The target is the large ribosomal subunit protein bL21 from Spirochaetota, and the binder is an antibody Fv.

Target sequence: MYTICEIKGKQYQIEEGKEYRVDFLNLDKDSEVVINEILLLRSDNGEVKVGMPFISSAKVHLKVVEPLYKDKKVYAFKYKRRKGYRKLKGHRQKYSVIKVEKIEI

Starting binder: VH: QVQLPESGPRLVKPSETLSLTCSVSGESISSGGVMWTWIRQHPGKGLEWIGNIYSEGETLYSPSLKTRLTISIDTSKNQFYLRLNSATAADTAVYYCARVRLERARRGLYSPIIDVWGQGTTVTVSS VL: DIVMTQSPLSLPVTPGEPASISCRSSQSLRHSEEKNYLDWYLQKPGQSPQLLIYLASYRFSGVPDRFSGSGSGTYFTLKISRVEAEDVGVYYCMQAIQLPPTFGQGTKVEIK

Predicted structure:
């Protein structure tokens, strides 16, 4: 079972039983999250439903597996912008890892 | 390409049932990811959503019409239907069938849209 | 139900000139920062409506870039940068944030 749903303002394509990185949720490990904002739902028999904009009968149950996951550092060079100016700036994007426990129709 | 011709009686007497057929061509009505839709346009007025149906038969109805309204589907004929009981002069309109599908604006940004409309059929409710 | 109010209801235009249509909703159509569920349709004379803009600002496939949409929350604008003769017809805004979806009363655009 597969869906397009909205989590913290971003939309994700997710499948039941799989894990995904989402924007940092600021929730503890094993926190349960219910998503009611479901735009598209594909059932196991191949039927697909589309919401207007959401499918009111559908819910997605998530579980936080890793509360905080930081990606690789991204460096930005500003050398060309200013004569003699050099700045190396590290940035790591923050995520949570969630598991899709159940997609409820 | 997908076409959605509407058909049915153009004149309906008050208190009788308004019945229309939408014949889907260019794709199977059972194809997933869409809703099949009825919309009407009143004379000199705007558009009004009537209701939707999924290929498996689940419906969404306008609250103002719900008590008189039945939308049904026959996947073997590739058709879906509108029945509106107890017709009155207020039901005089151009009736459209249409398709709603999910449109991708960009990665991670989706919205349902009405992307295909039939050409419309005028129904007059009059003695 | 969400009430959609368009202005003006009639808009005579000269080809080559810009045009602007506004649409106001009785409730916010903003679901999130980028998601304003407001669509614009054009019904040319003798034709069915056709989608122009969705999510307030995204052009549907095949729509010329002279059409643009903007706005957020309860106030939205459709602009035509240079009107062409083929742009005549009735323009409708529609809210798509909740059932029932509801339309504005329409703006008739016609050549002076």
């Amino acid at each position: 079972m597969y869906t397009i749903c909205e989590i913290k303002g971003k939309q994700y394509q997710i499948e039941e039983g799989k894990e995904y990185r989402v924007d940092f949720l600021n929730l503890d490990k094993d926190s349960e999250v219910v998503i009611n904002e479901i735009l598209l739902l594909r059932s196991d028999n191949g039927e697909v439903k589309v919401g207007m904009p959401f499918i009111s009968s559908a819910k997605v149950h998530l579980k936080v597996v890793e509360p905080l996951y930081k990606d690789k550092k991204v460096y930005a060079f500003k050398y060309k912008r200013r004569k003699g100016y050099r700045k190396l700036k590290g940035h790591r994007q923050k995520y949570s890892v969630i598991k899709v426990e159940k997609i409820e129709i | 390409q997908v076409q959605l011709p509407e058909s049915g009686p153009r004149l309906v007497k008050p208190s009788e049932t308004l019945s229309l057929t939408c014949s889907v061509s260019g794709e199977s009505i059972s194809s997933g990811g869409v809703m099949w839709t009825w919309i009407r346009q009143h004379p000199g007025k705007g558009l009004e959503w009537i209701g939707n149906i999924y290929s498996e038969g689940e419906t969404l109805y306008s609250p103002s019409l719900k008590t008189r309204l039945t939308i049904s589907i026959d996947t073997s004929k590739n058709q879906f239907y509108l029945r509106l009981n107890s017709a009155t002069a207020a039901d005089t309109a151009v009736y459209y069938c249409a398709r709603v599908r999910l449109e991708r604006a960009r990665r991670g940004l989706y919205s349902p849209i009405i992307d295909v409309w039939g050409q419309g059929t005028t129904v007059t409710v009059s003695s | 139900d969400i009430v959609m109010t368009q202005s003006p209801l009639s808009l005579p235009v000269t080809p080559g000139e810009p045009a602007s249509i506004s649409c106001r909703s009785s409730q916010s159509l903003r679901h999130s920062e980028e998601k304003n569920y407001l669509d614009w349709y054009l019904q040319k004379p003798g034709q069915s409506p056709q989608l122009l803009i969705y999510l307030a600002s995204y052009r549907f496939s095949g729509v010329p870039d002279r059409f643009s949409g903007s706005g957020s929350g309860t106030y939205f604008t459709l602009k035509i940068s240079r009107v062409e003769a083929e742009d005549v017809g009735v323009y409708y805004c529609m809210q798509a944030i909740q059932l029932p979806p509801t339309f504005g009363q329409g703006t008739k655009v016609e050549i002076k």

The site spans strands and loops. It offers a hydrophobic patch around L39, V50, M52 and P53, along with polar residues such as E6, Q11 and K49. Binder residues are marked heavy or light, target residues are unmarked, and numbering runs sequentially along each chain. All structures and outcomes here are computed, not measured.

Q: Heavy G32 grazes V48, while heavy Y110 rests against I4 and hydrogen-bonds to Q13 and, through its backbone, Q11. What does heavy G32->M + heavy Y110->V do?

A: This mutant is predicted to be deleterious, so the start remains the running best. No reliable pose emerges. Valine may be too short to replace the tyrosine, or methionine may crowd V48.

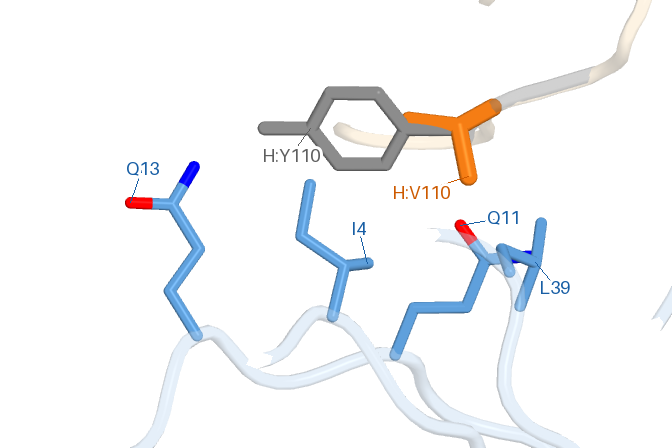
Heavy Y110->V is overlaid on the earlier pose near I4, Q11 and Q13, with the old side chain gray, the new one orange and target residues blue. These views use one predicted model apiece and draw its polar contacts as dashes; the text counts only contacts that most of the models share.

Q: Heavy P112 sits against P53, which light I97 only brushes. How does heavy P112->Q + light I97->M fare?

A: The prediction is deleterious, and both mutations are dropped. The binder cannot be placed with confidence. Possibly a flexible, polar glutamine is a poor substitute for proline against this nonpolar patch.

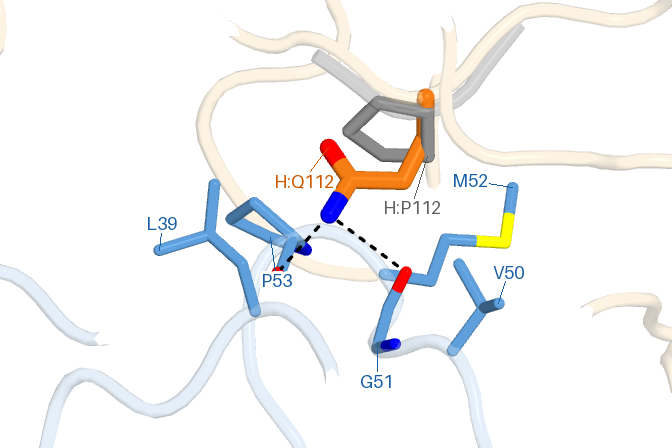
Heavy P112->Q is shown with L39, M52 and P53.

Q: Heavy E56 forms a salt bridge with K49 but lies near the like-charged E47. Light E34 has no steady contact. What about heavy E56->D + light E34->G?

A: Predicted to be beneficial, this mutant becomes the running best. Heavy D56 keeps both the salt bridge and the acidic neighbour, and light G34 stays off the target, so the contacts leave the gain unexplained.

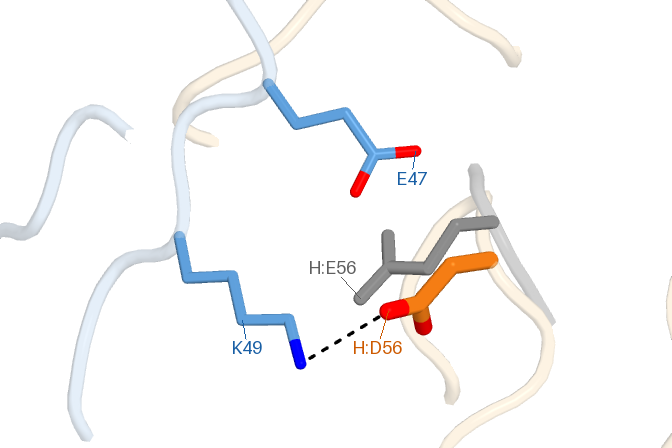
Heavy E56->D appears beside E47 and K49.

Q: Heavy D56 pairs with K49, and light Y37 leans on P53. What follows from heavy D56->N + light Y37->F?

A: The change is predicted to be neutral and is not kept. Heavy N56 exchanges the salt bridge for a hydrogen bond to E47, and light F37 still meets P53. Relief from repulsion may offset the lost attraction.

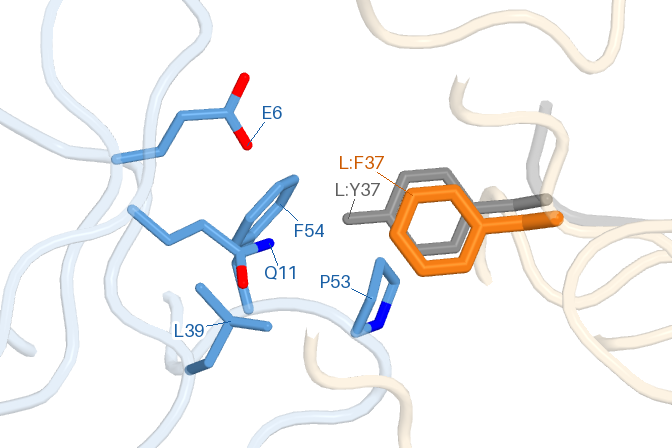
Light Y37->F is drawn with E6, P53 and F54.

Q: Heavy M35 lies against V50 and M52, while light A96 skims M52 and P53. What happens with heavy M35->F + light A96->L?

A: The pair is predicted to be deleterious and is set aside. Heavy F35 adds G51 and light L96 presses on M52, but light L99 loses M52 and light K35 loses its salt bridge to E6. The added bulk may displace neighbours.

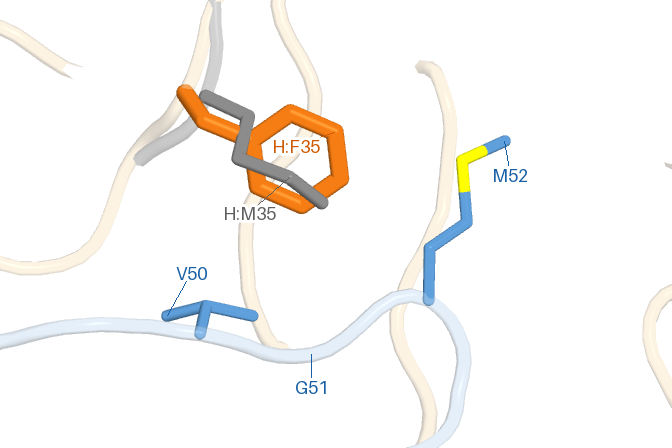
Heavy M35->F is shown with V50, G51 and M52.

Q: Heavy Y110 engages I4, Q11 and Q13, and light L99 touches M52. Where does heavy Y110->A + light L99->A lead?

A: To a mutant predicted to be deleterious, leaving the running best unchanged. There is no trustworthy pose. Alanine probably removes useful packing at one or both positions.

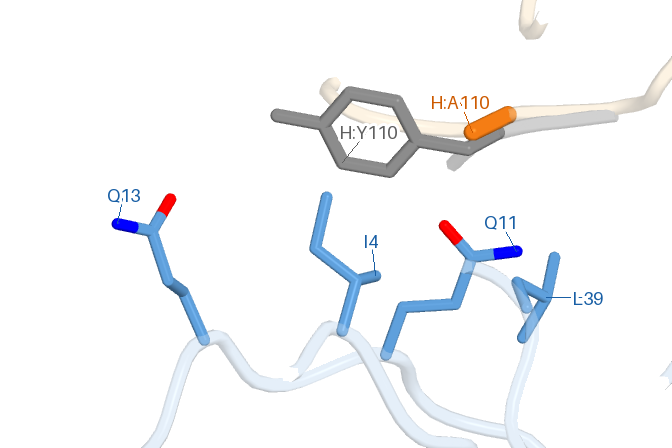
Heavy Y110->A appears with I4, Q11 and Q13.

Q: Heavy L60 makes no lasting contact, and light A96 only just reaches M52 and P53. What of heavy L60->Q + light A96->H?

A: These mutations are together predicted to be beneficial, and both carry forward. Light H96, heavy P112 and heavy I114 now close around M52. Heavy Q60 brushes F54 and S56, and heavy E58 gains a hydrogen bond to S57. Better enclosure of the methionine is a plausible reason.

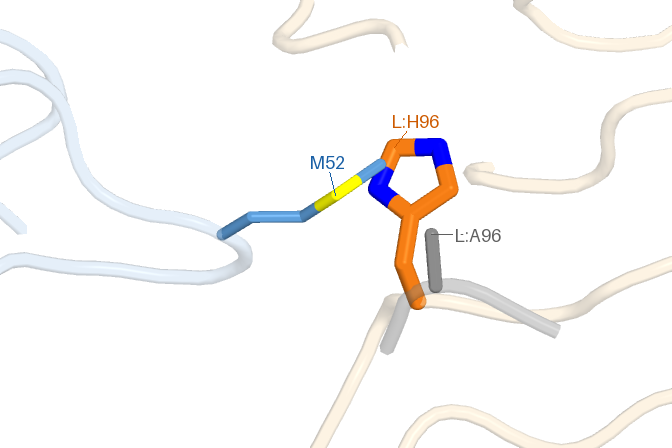
Light A96->H is drawn beside M52.

Q: Heavy Y110 still meets I4, Q11 and Q13, and light M94 contacts M52. How does heavy Y110->T + light M94->F turn out?

A: It is predicted to be strongly deleterious and is discarded. No dependable pose results. Threonine has a hydroxyl but lacks the ring and its reach, and phenylalanine may overfill the space around M52.

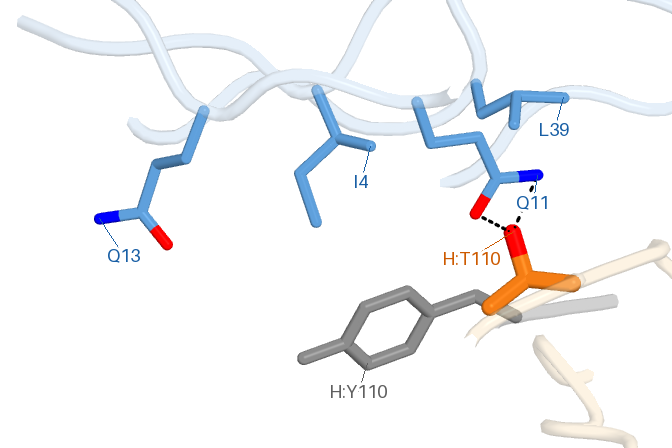
Heavy Y110->T is shown near I4, Q11 and Q13.

Q: Heavy G32 grazes V48. Heavy Y54 lies across K49 and V50, hydrogen-bonding to the V50 backbone. What does heavy G32->A + heavy Y54->S bring?

A: The predicted effect is beneficial, giving a new running best. Heavy A32 settles against V48, while heavy S54 hardly reaches K49. Heavy N52 gains a hydrogen bond to the M52 backbone, and heavy M35 meets G51. The added methyl may help, and losing the ring may let neighbours approach.

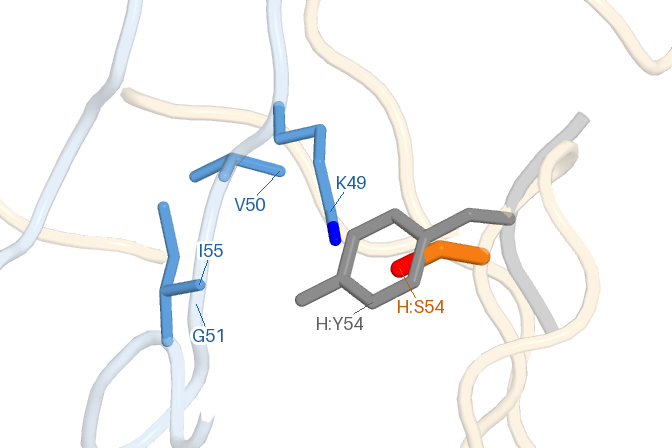
Heavy Y54->S appears with K49, V50 and G51.

Q: Heavy L102 touches L40 and V50, and heavy P112 nestles against L39, G51 and M52. What comes of heavy L102->Y + heavy P112->L?

A: A strongly deleterious result is predicted, and neither mutation is kept. The model finds no convincing placement. Larger side chains probably do not fit here, and losing proline could also reshape the loop.

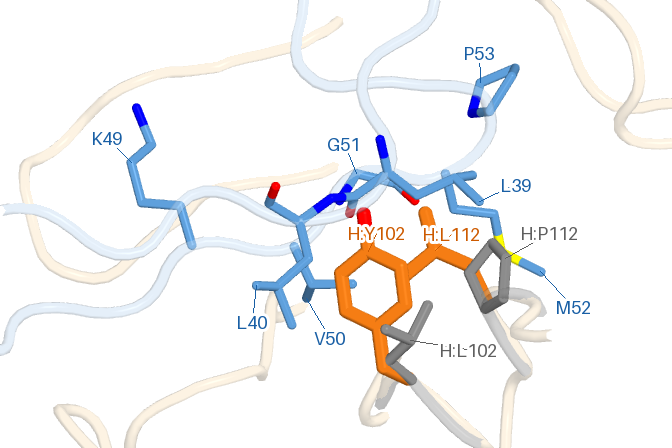
Heavy L102->Y + heavy P112->L is overlaid on the earlier pose near L39, L40, V50 and M52.

Q: Light L29 has no steady partner on the target, whereas light H96 rests on M52. What about light L29->V + light H96->A?

A: This mutant is predicted to be deleterious, so the running best stands. Light A96 merely skims M52 and P53, and heavy E58 loses hydrogen bonds to S56 and S57. That suggests the histidine matters, though it never changes alone.

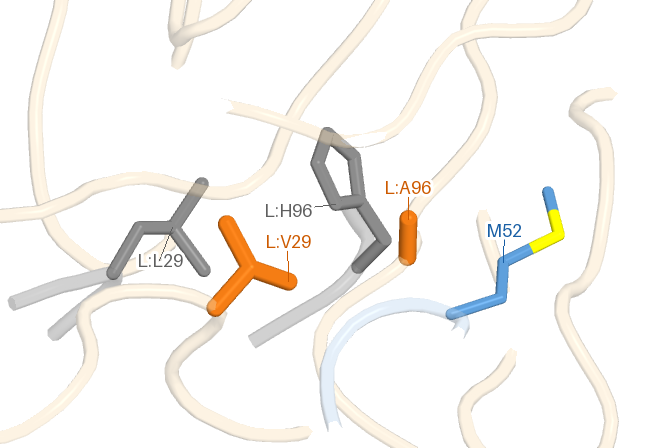
Light L29->V + light H96->A is shown with M52.

Q: Light R30 makes no regular contact. Light K35 forms a salt bridge with E6, hydrogen-bonds to the G9 backbone and touches Q11. How does light R30->H + light K35->R compare?

A: Neutral is the prediction, and the pair is not adopted. Light H30 stays off the target, and light R35 only brushes G9. The lysine's contacts therefore seem dispensable, unless a new contact between light L99 and P53 compensates.

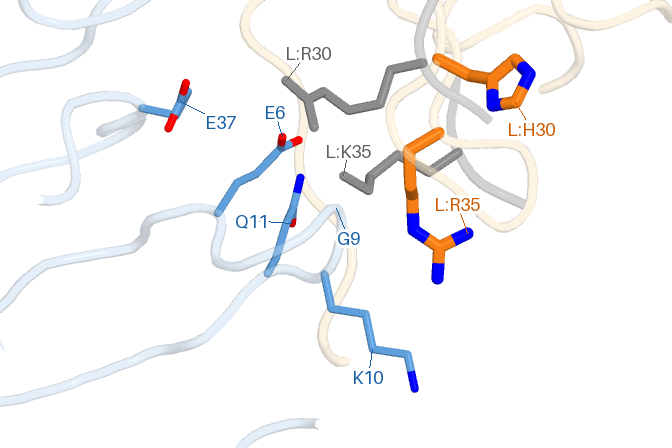
Light R30->H + light K35->R is drawn with E6, G9 and Q11.

Q: Heavy R106 has no stable contact, and light P101 lies against P53. What happens with heavy R106->E + light P101->L?

A: The combination is predicted to be beneficial and joins the running best. Light L101 reaches M52, heavy E58 gains packing with K49, and light H31 does so with E6 and F54. Leucine plausibly helps bury the methionine, although heavy E106, still out of contact, could contribute through charge.

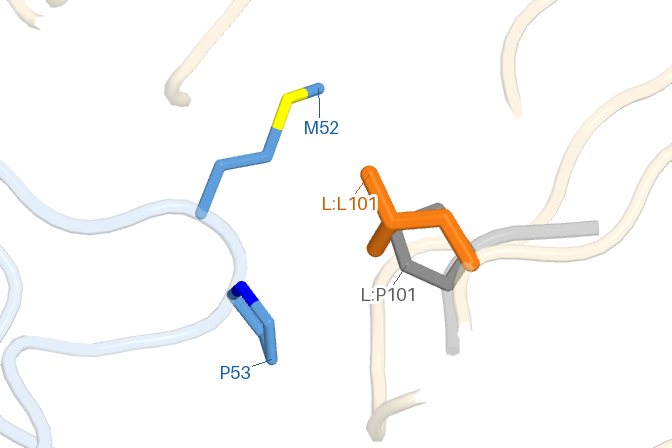
Light P101->L appears beside M52 and P53.

Q: Heavy E58 forms a salt bridge with K49 and hydrogen-bonds to S56 and S57, while light L101 touches M52. What does heavy E58->P + light L101->F do?

A: It is predicted to be strongly deleterious and is left behind. Heavy P58 scarcely meets K49, while light F101 contacts M52 and P53. The likeliest cause is the lost polar network, which proline cannot supply.

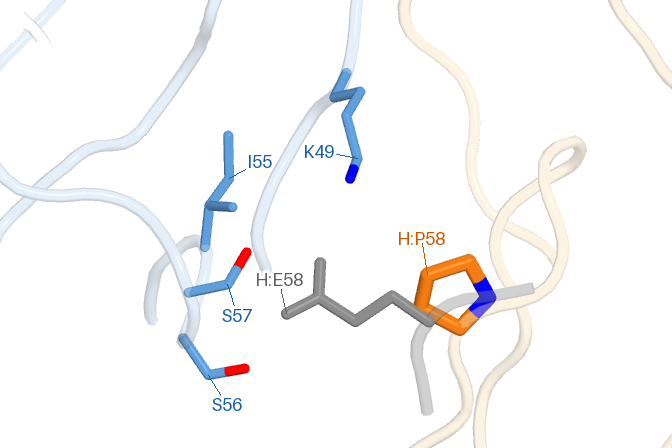
Heavy E58->P is shown with K49, S56 and S57.

The overall best carries heavy G32->A + heavy Y54->S + heavy E56->D + heavy L60->Q + heavy R106->E + light E34->G + light A96->H + light P101->L. It is predicted to be far better than the start, with a confidently modelled interface.

Final binder: VH: QVQLPESGPRLVKPSETLSLTCSVSGESISSAGVMWTWIRQHPGKGLEWIGNISSDGETQYSPSLKTRLTISIDTSKNQFYLRLNSATAADTAVYYCARVRLERAERGLYSPIIDVWGQGTTVTVSS VL: DIVMTQSPLSLPVTPGEPASISCRSSQSLRHSEGKNYLDWYLQKPGQSPQLLIYLASYRFSGVPDRFSGSGSGTYFTLKISRVEAEDVGVYYCMQHIQLPLTFGQGTKVEIK

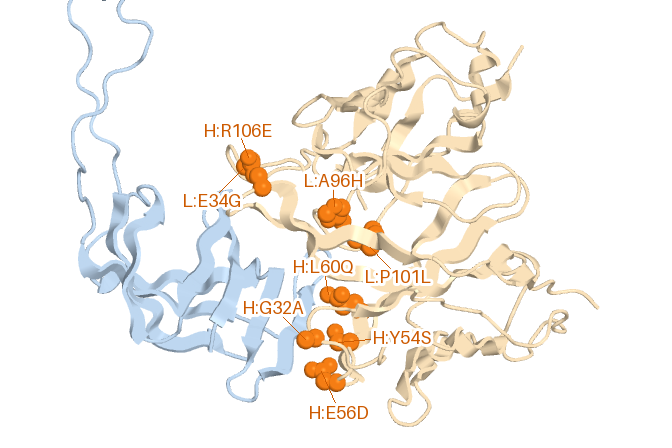
The final complex has the target in pale blue, the binder in pale orange and the side chains that differ from the start as orange spheres.

Because the mutations come in pairs, lessons about single positions are inferences. The predictions favor enclosing M52 with light H96 and the nonpolar light L101, heavy M35, heavy P112 and heavy I114. Around this centre they favor an aliphatic heavy L102 against L40, a tyrosine at heavy 110 beside I4 and Q11, and a glutamate at heavy 58 reaching K49, S56 and S57. Small side chains suit heavy 32 and heavy 54, while the salt bridges from heavy 56 and light 35 appear negotiable.

The predictions disfavor mutants that shrink heavy Y110, replace heavy P112 or put proline at heavy 58. They also caution against bulk for its own sake, since the mutants with a new aromatic ring at heavy 35, heavy 102, light 94 or light 101 all fare worse.